# Side-chain edits in an antibody Fv against a Bacteroidales DUF4783 protein

Target, a DUF4783 domain-containing protein from Bacteroidales: MKVFTKIFTVLSLFVSGVSGYAASDSYDVFVPIAKYLGQGDAEKLSAWFDDNLEITIMSTTNDSSKNQAKQILKAFFSKHTPRSFEISHTASRSNSKYALGFLNAGGEVFEVTIFVSDCGGTYKIQQLKIDRIR

Starting Fv: VH: EVQLVESGGGLVQPGGSLRLSCAASGFTISDYEMHWVRQAPGKGLEWVASISSDGSDTSYADSVKGRFTISADTSKNTAYLQMNSLRAEDTAVYYCARDTFIKGKRTPDSAFDYWGQGTLVTVSS VL: DIQMTQSPSSLSASVGDRVTITCRASQSIFYFLAWYQQKPGKAPKLLIYSASNLQSGVPSRFSGSRSGTDFTLTISSLQPEDFATYYCQQGLDYPFTFGQGTKVEIK

Predicted structure:
């Protein structure tokens, strides 16, 4: 499937270093998103937000502007300082992709769902959901 | 009222072919991912194939890859399953089903909210 | 492939009983789990999506819950129309897979 091909391509880059011979040289949109989630960098992460998106933090859902979602996420990161983020699964459906991952923040583990859609040739986050496992 | 009506099932010999149709009404199939799910007599449910809402992506169970083809005709609001090189183990009731994932909507998990009544395919010598 | 292990394979219960059915995923599927009811000769009917959300038109005696990779369908007070076979389904990725089914029979 498209997701497995992209995951394989990322693994090939790590094994082979930078190479022009990767079977798919496609940019994996979740690489920078996962980086900024793990760093707790709401400012840089917000560059991947669509103009409006759905953000859910521990059962509280907001239909938010990019700037509102950035502020909601800054507040979450101030209470739960991220230490790492690991993607556990990615998948593609039509013009959309989603990733599931685990965020370690503030001594707790959170489940994160990220939903992106192709908006004029660039993937943008349409939904970000962060829930406590426990 | 959302409805899905399967047709085209019947008795066929091994190695034969059938084409199943799934006529949709009450919604536009180009807005939804569509699926075929089968159930052998007395057995559980097995997902067979999917087609994305815009028709650009298809997926198949390993047991049918290379033999079955899912397609859609938006002008007829109908999905199809072309089944070639049929085997005895393909004997089942075939359901078409609508995914809850809607084009442009935020619902990443797949669940099948409407099903047809099914059409029986029997592959026997 | 993600395997769904459903238990029990069958159970007998009386009208009014609380019934629980469990389903375990072979890997993390987060909340990407659906429950279906199927009566003999009929198509499956969606009961629960996203692990715990009740589908429109489904009676409130049905509920779903999750603990890690373990999922539970509960019928709080079994009714005569609830005697059926129940299936779980992971909705995370292809191939979409179902549990083996649980037949609920009248005692």
């Amino acid at each position: 499937m498209k997701v497995f091909t992209k995951i394989f391509t990322v693994l090939s880059l790590f094994v082979s270093g930078v190479s022009g011979y990767a079977a798919s040289d496609s940019y994996d949109v979740f690489v920078p998103i996962a980086k900024y989630l793990g760093q707790g960098d709401a400012e840089k992460l917000s560059a991947w937000f669509d103009d409006n998106l759905e953000i859910t933090i521990m059962s509280t859902t907001n239909d938010s502007s990019k700037n509102q979602a950035k502020q909601i996420l800054k507040a979450f990161f101030s209470k739960h300082t991220p230490r790492s983020f690991e993607i556990s699964h990615t998948a593609s459906r039509s013009n959309s992709k989603y990733a599931l991952g685990f965020l370690n923040a503030g001594g707790e583990v959170f489940e994160v769902t990220i939903f992106v859609s192709d908006c004029g040739g660039t993937y943008k986050i349409q939904q970000l959901k962060i829930d406590r496992i426990r | 009222e959302v409805q899905l009506v399967e047709s085209g099932g019947g008795l066929v010999q091994p190695g034969g072919s059938l084409r199943l149709s799934c006529a949709a009404s009450g919604f536009t199939i180009s807005d939804y991912e569509m699926h075929w799910v089968r159930q052998a007599p007395g057995k559980g449910l097995e997902w067979v194939a999917s087609i994305s809402s815009d028709g650009s992506d298809t997926s198949y169970a390993d047991s049918v890859k290379g033999r079955f083809t899912i397609s859609a005709d938006t002008s007829k609001n109908t999905a199809y399953l072309q089944m070639n090189s049929l085997r005895a183990e393909d004997t089942a009731v075939y359901y078409c089903a609508r995914d809850t994932f809607i084009k442009g909507k935020r619902t990443p998990d797949s669940a099948f909210d409407y099903w047809g009544q099914g059409t029986l395919v029997t592959v026997s010598s | 492939d993600i395997q769904m292990t459903q238990s029990p394979s069958s159970l007998s219960a009386s009208v009014g009983d609380r019934v629980t059915i469990t389903c375990r995923a072979s890997q993390s599927i987060f909340y990407f789990l659906a429950w279906y009811q199927q009566k003999p000769g009929k198509a499956p009917k969606l009961l629960i999506y996203s692990a715990s959300n009740l589908q429109s038109g489904v009676p409130s005696r049905f509920s779903g819950s999750r603990s890690g990779t373990d999922f539970t369908l509960t019928i709080s007070s079994l009714q005569p129309e609830d005697f059926a076979t129940y299936y779980c389904q992971q909705g995370l990725d292809y191939p979409f897979t179902f549990g083996q089914g649980t037949k609920v029979e009248i005692k």

The site lies mainly on the target's β-strands. In the starting design, the heavy chain surrounds target Arg93 and reaches Phe115, while the light chain covers target His89, Tyr98, Leu100 and Phe102 and meets its charged Glu111 and Lys129. Residues are numbered sequentially along each chain, not by an antibody scheme. Every structure and binding outcome here is computed rather than measured.

## 1. Light-chain L92N

Light-chain L92N is predicted to be strongly deleterious relative to the starting design, the first running best. Leu92 in CDR-L3 rests against target His89 and Leu100, and its backbone hydrogen-bonds to target Tyr98. The mutant cannot be placed reliably, so its contacts are unknown, but a polar amide probably suits this largely nonpolar patch poorly.

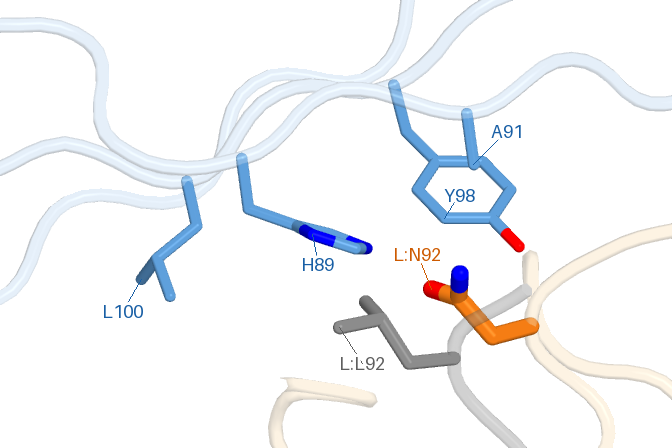
Light-chain L92N is shown with the old side chain in gray, the new one in orange, and target His89, Ala91, Tyr98 and Leu100 in blue. These views use one predicted model apiece and draw its polar contacts as dashes; a bond that most other predictions lack is treated as absent in the text.

## 2. Heavy-chain E33R

Heavy-chain E33R comes out far behind in the prediction. Glu33 in CDR-H1 forms a salt bridge with target Arg93. No dependable binding geometry emerges for the mutant, plausibly because the edit turns that attraction into repulsion between two arginines.

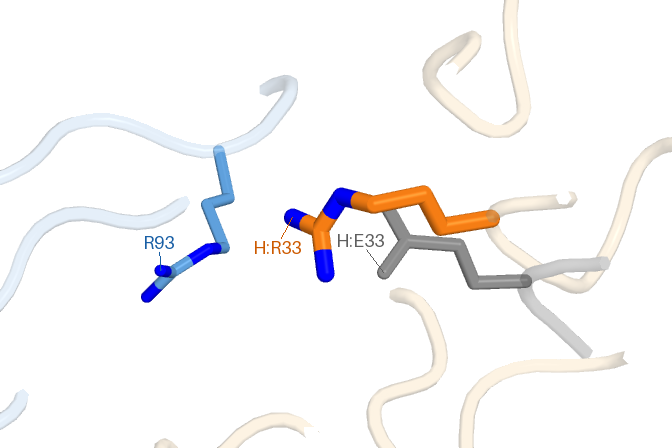
Heavy-chain E33R is shown with target Arg93.

## 3. Light-chain L92A

Light-chain L92A is expected to hurt. The model again leaves the Fv's placement uncertain. Alanine is nonpolar but probably too short to reproduce leucine's contacts with target His89 and Leu100, suggesting that size matters here as well as polarity.

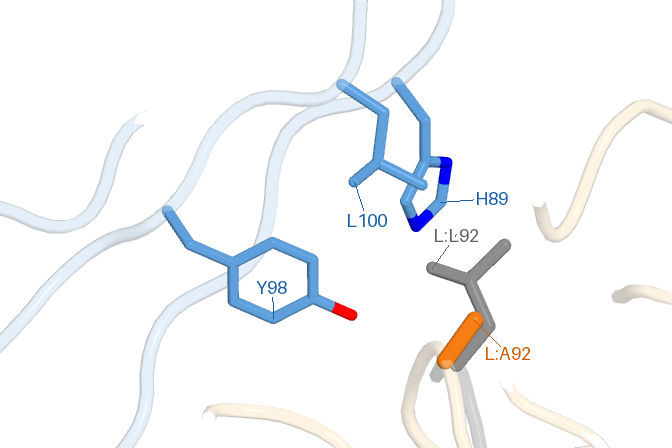
Light-chain L92A appears with target His89, Tyr98 and Leu100.

## 4. Heavy-chain R106N

The heavy-chain edit R106N is computed to be unfavorable. Arg106 in CDR-H3 only grazes target Phe115 and Gln127. Asn106 gains a backbone hydrogen bond to target Gln127, and heavy-chain Ser53 gains a hydrogen bond to target Ser94. These gains leave the decline unexplained.

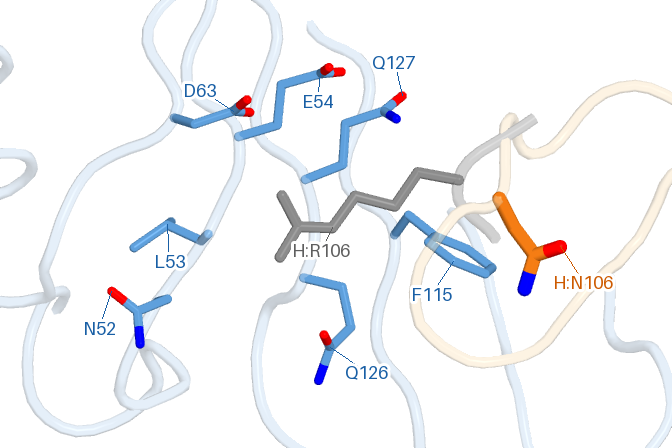
Heavy-chain R106N is drawn with target residues including Glu54, Phe115 and Gln127.

## 5. Light-chain F30I

The light-chain F30I mutant comes out behind in the prediction. Phe30 in CDR-L1 lies across target Leu100, Gly101, Phe102 and Glu111. Isoleucine keeps target Leu100 and Glu111 and adds Thr113, but loses Gly101 and Phe102. A flat aromatic ring seems to cover this surface better than a smaller, branched side chain.

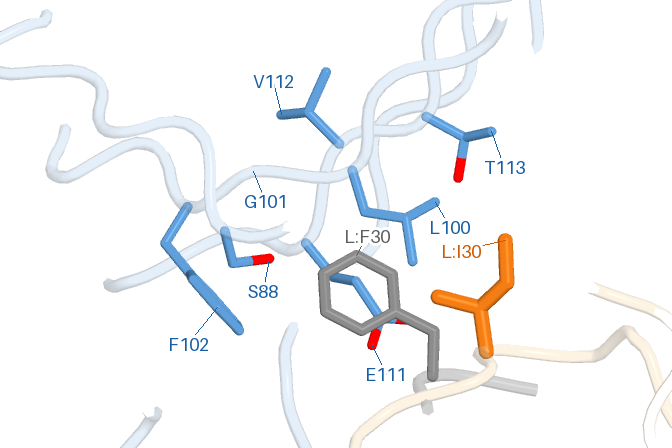
Light-chain F30I is shown with target Leu100, Gly101, Phe102, Glu111 and Thr113.

## 6. Light-chain Y31D

Light-chain Y31D is predicted to be strongly beneficial, and the mutant becomes the running best. Tyr31 in CDR-L1 leans on target Lys129, whereas Asp31 forms a salt bridge with target Arg134. A carboxylate probably complements this basic patch better than a neutral ring.

Other contacts may contribute. Light-chain Gly68 gains a backbone-to-backbone hydrogen bond with target Arg134, and light-chain Gln27 hydrogen-bonds to target His89. Heavy-chain Asp57 also replaces heavy-chain Ser52 against target Ser94.

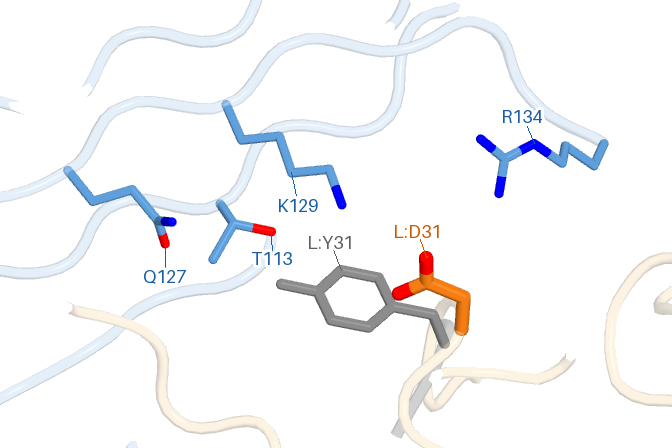
Light-chain Y31D appears with target Thr113, Gln127, Lys129 and Arg134.

## 7. Light-chain D93E

Added to the Y31D design, light-chain D93E is computed to be highly unfavorable. Asp93 in CDR-L3 hydrogen-bonds to target His89 and fits against target His89 and Ala91; glutamate keeps only the hydrogen bond. Light-chain Gln27 loses its bond to target His89, and heavy-chain Asp57 loses its contacts with target Ser94. Since the charge is unchanged, the extra methylene probably disturbs a close fit.

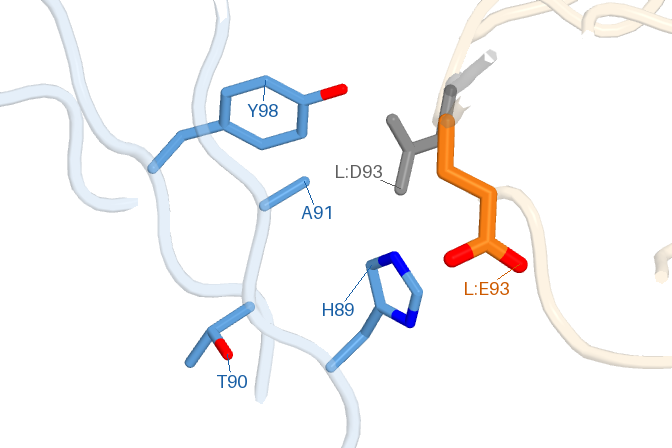
Light-chain D93E is drawn with target His89, Thr90, Ala91 and Tyr98.

## 8. Heavy-chain P108R

Heavy-chain P108R comes out ahead in the prediction and joins light-chain Y31D in the running best. Pro108 in CDR-H3 contacts target Tyr98 and makes a backbone hydrogen bond to target Arg93, which Arg108 merely brushes. Heavy-chain Thr107 takes over from heavy-chain Arg106 against target Phe115, while heavy-chain Asp57 releases target Ser94. The loop appears to resettle, but these contacts do not clearly account for the gain.

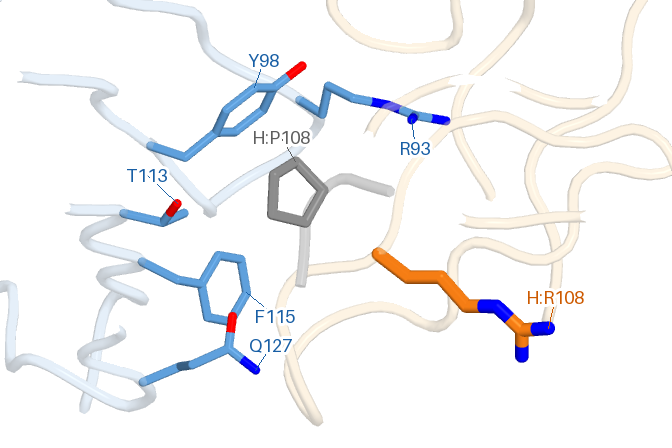
Heavy-chain P108R is shown with target Arg93, Tyr98 and Phe115.

## 9. Light-chain F30K

Light-chain F30K is expected to hurt considerably. In the running best, Phe30 covers target Leu100, Phe102, Glu111 and Val112. Lysine retains only Leu100 of these, hydrogen-bonds to target Thr113 and brings its positive charge near target Lys129. Light-chain Asp31 also loses its salt bridges, which in the running best reach both target Lys129 and Arg134. Lost packing and charge repulsion probably act together.

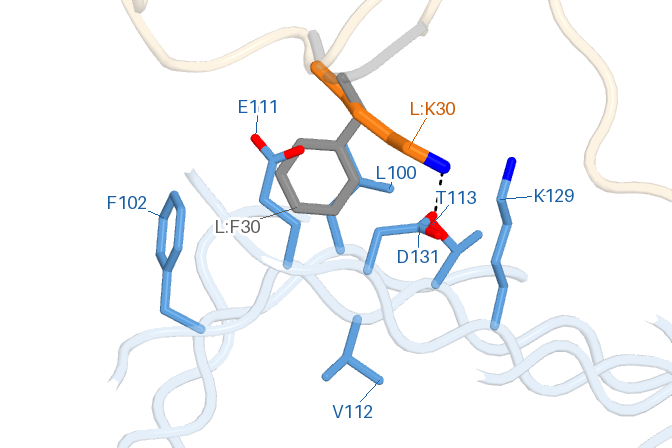
Light-chain F30K appears with target Leu100, Phe102, Thr113 and Lys129.

## 10. Light-chain L92I

The light-chain edit L92I is predicted to be deleterious. Isoleucine preserves the contacts with target His89 and Leu100 and the backbone hydrogen bond to target Tyr98, but no longer nestles against that tyrosine. New contacts, from light-chain Phe30 to target Gly101 and light-chain Tyr94 to target Arg93, apparently do not compensate. With the asparagine and alanine results, this points to a preference for leucine's particular shape.

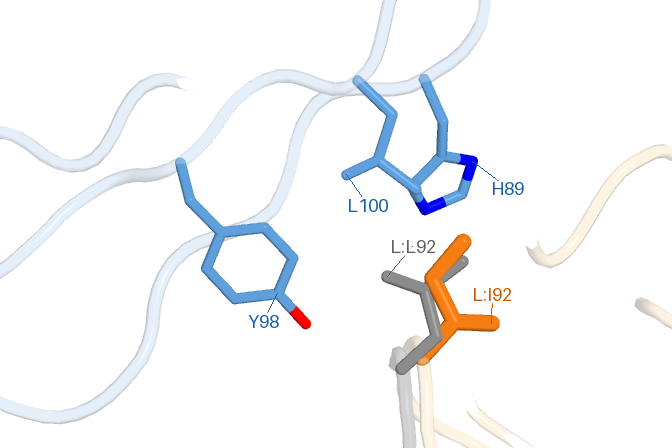
Light-chain L92I is drawn with target His89, Tyr98 and Leu100.

## 11. Light-chain F30D

With light-chain F30D, the Fv comes out far behind in the prediction. Aspartate gains a salt bridge with target Lys129 and a hydrogen bond to target Tyr98, but abandons target Phe102 and Val112 and sits near the negative charge of target Glu111. Light-chain Phe32 leaves target Leu100, and light-chain Leu92 loses its backbone bond to target Tyr98. Either charge thus meets a like charge here, and all three replacements lose Phe102, supporting a role for the aromatic ring.

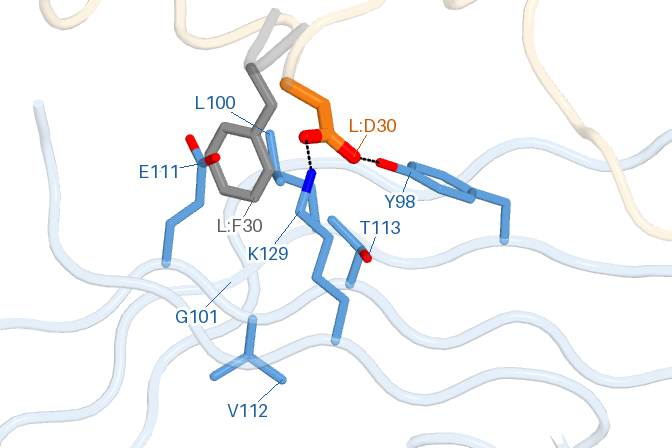
Light-chain F30D is shown with target Tyr98, Leu100, Glu111 and Lys129.

## 12. Light-chain I29R

Light-chain I29R is computed to be unfavorable. Ile29 in CDR-L1 has only marginal contact with target Leu100, and arginine just skims target His89 and Leu100. Target His89 loses its hydrogen bond from light-chain Gln27 and its packing with light-chain Asp93, while heavy-chain Phe101 replaces heavy-chain Thr107 against target Phe115. The effect is probably indirect, with isoleucine supporting the shape of the light-chain loops.

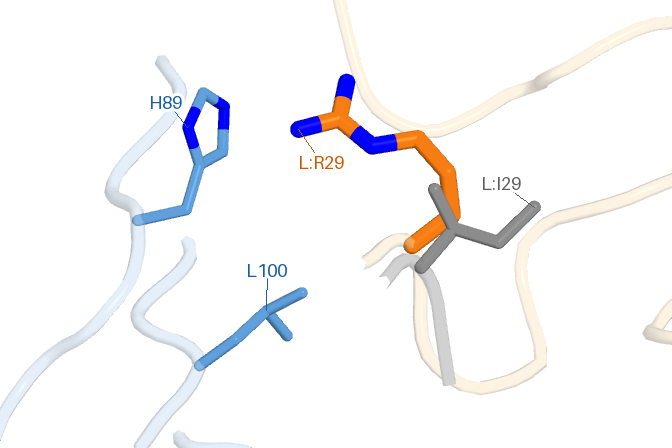
Light-chain I29R appears with target His89 and Leu100.

## 13. Heavy-chain R106Y

Heavy-chain R106Y is predicted to be neutral and is not carried forward. Arg106 scarcely reaches target Glu54 and Phe115, whereas tyrosine lies against target Glu54 and Gln127 and makes a backbone hydrogen bond to the latter. Losses may offset this: heavy-chain Thr107 leaves target Phe115, and light-chain Asp31 loses its salt bridge with target Arg134. The contrast with asparagine suggests that bulk matters more than charge here.

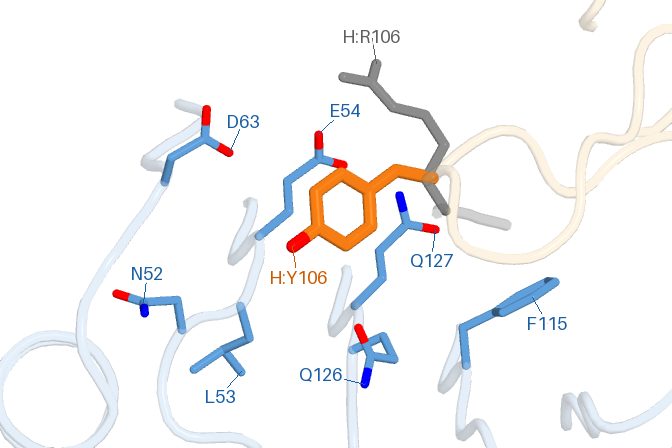
Heavy-chain R106Y is drawn with target Glu54, Asp63, Phe115 and Gln127.

## 14. Heavy-chain T107F

Heavy-chain T107F is expected to help and enters the running best. Thr107 in CDR-H3 contacts target Phe115 and hydrogen-bonds to target Gln127. Phenylalanine keeps both partners, bonding to Gln127 through its backbone, and its ring plausibly offers Phe115 a broader nonpolar surface. Heavy-chain Arg106 also settles against target Gln127 and light-chain Arg66 against target Arg134, although light-chain Asp31 loses its salt bridge with target Lys129.

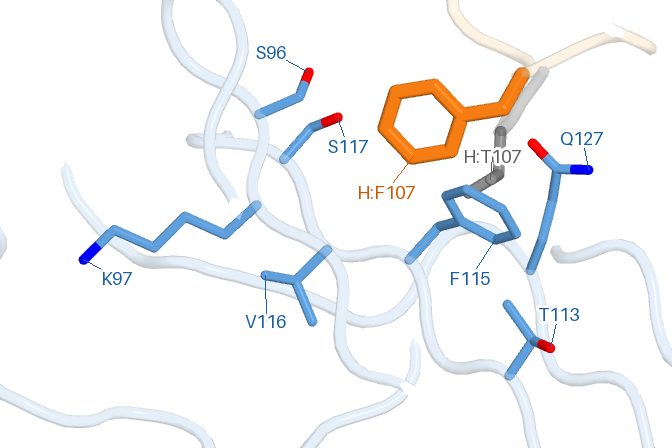
Heavy-chain T107F is shown with target Thr113, Phe115 and Gln127.

## 15. Heavy-chain D57N

The heavy-chain D57N mutant comes out about level in the prediction, so the running best stands. Both aspartate and asparagine at this CDR-H2 position make only glancing contact with target Ser94, suggesting that the charge matters little. Light-chain Asp31 regains its salt bridge with target Lys129, without evident benefit.

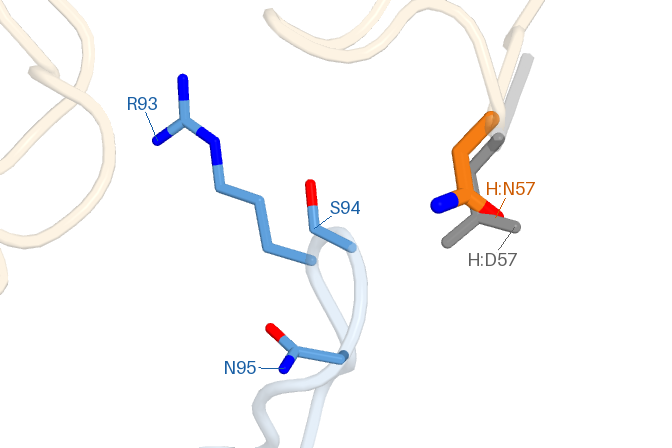
Heavy-chain D57N appears with target Arg93, Ser94 and Asn95.

## The final design and the target's preferences

The best design overall combines light-chain Y31D with heavy-chain T107F/P108R: VH: EVQLVESGGGLVQPGGSLRLSCAASGFTISDYEMHWVRQAPGKGLEWVASISSDGSDTSYADSVKGRFTISADTSKNTAYLQMNSLRAEDTAVYYCARDTFIKGKRFRDSAFDYWGQGTLVTVSS VL: DIQMTQSPSSLSASVGDRVTITCRASQSIFDFLAWYQQKPGKAPKLLIYSASNLQSGVPSRFSGSRSGTDFTLTISSLQPEDFATYYCQQGLDYPFTFGQGTKVEIK

It comes out far ahead of the starting Fv in the prediction, with a confidently modelled interface. In this model, heavy-chain Arg106 and Arg108 form salt bridges with target Asp63 and Glu54, respectively. The latter was not seen when P108R was introduced, so it may depend on the final loop arrangement.

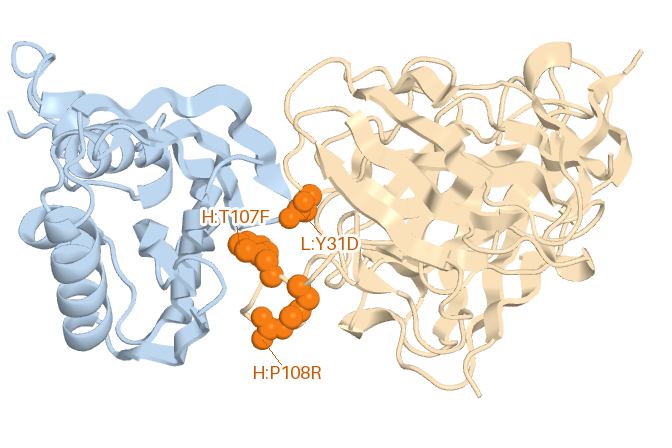
The final complex is shown with the target in pale blue, the Fv in pale orange and the side chains that differ from the start as orange spheres.

On the light chain, the predictions favor phenylalanine at 30 over target Leu100 and Phe102, aspartate at 31 facing target Arg134, and leucine at 92 with a short aspartate at 93 around target His89. On the heavy chain, they favor glutamate at 33 for target Arg93, which heavy-chain Asp99 and Phe101 also engage, though neither was varied. They also favor phenylalanine at 107 against target Phe115 and arginine over proline at 108. Heavy-chain position 106 accepts arginine or tyrosine, and 57 accepts aspartate or asparagine.

The predictions most strongly disfavor charge reversal at heavy-chain 33, either charge at light-chain 30, asparagine at light-chain 92 and a longer acid at light-chain 93. They also disfavor arginine at light-chain 29, asparagine at heavy-chain 106, and even the nonpolar substitutes tried at light-chain 30 and 92, where shape appears to matter alongside hydrophobicity.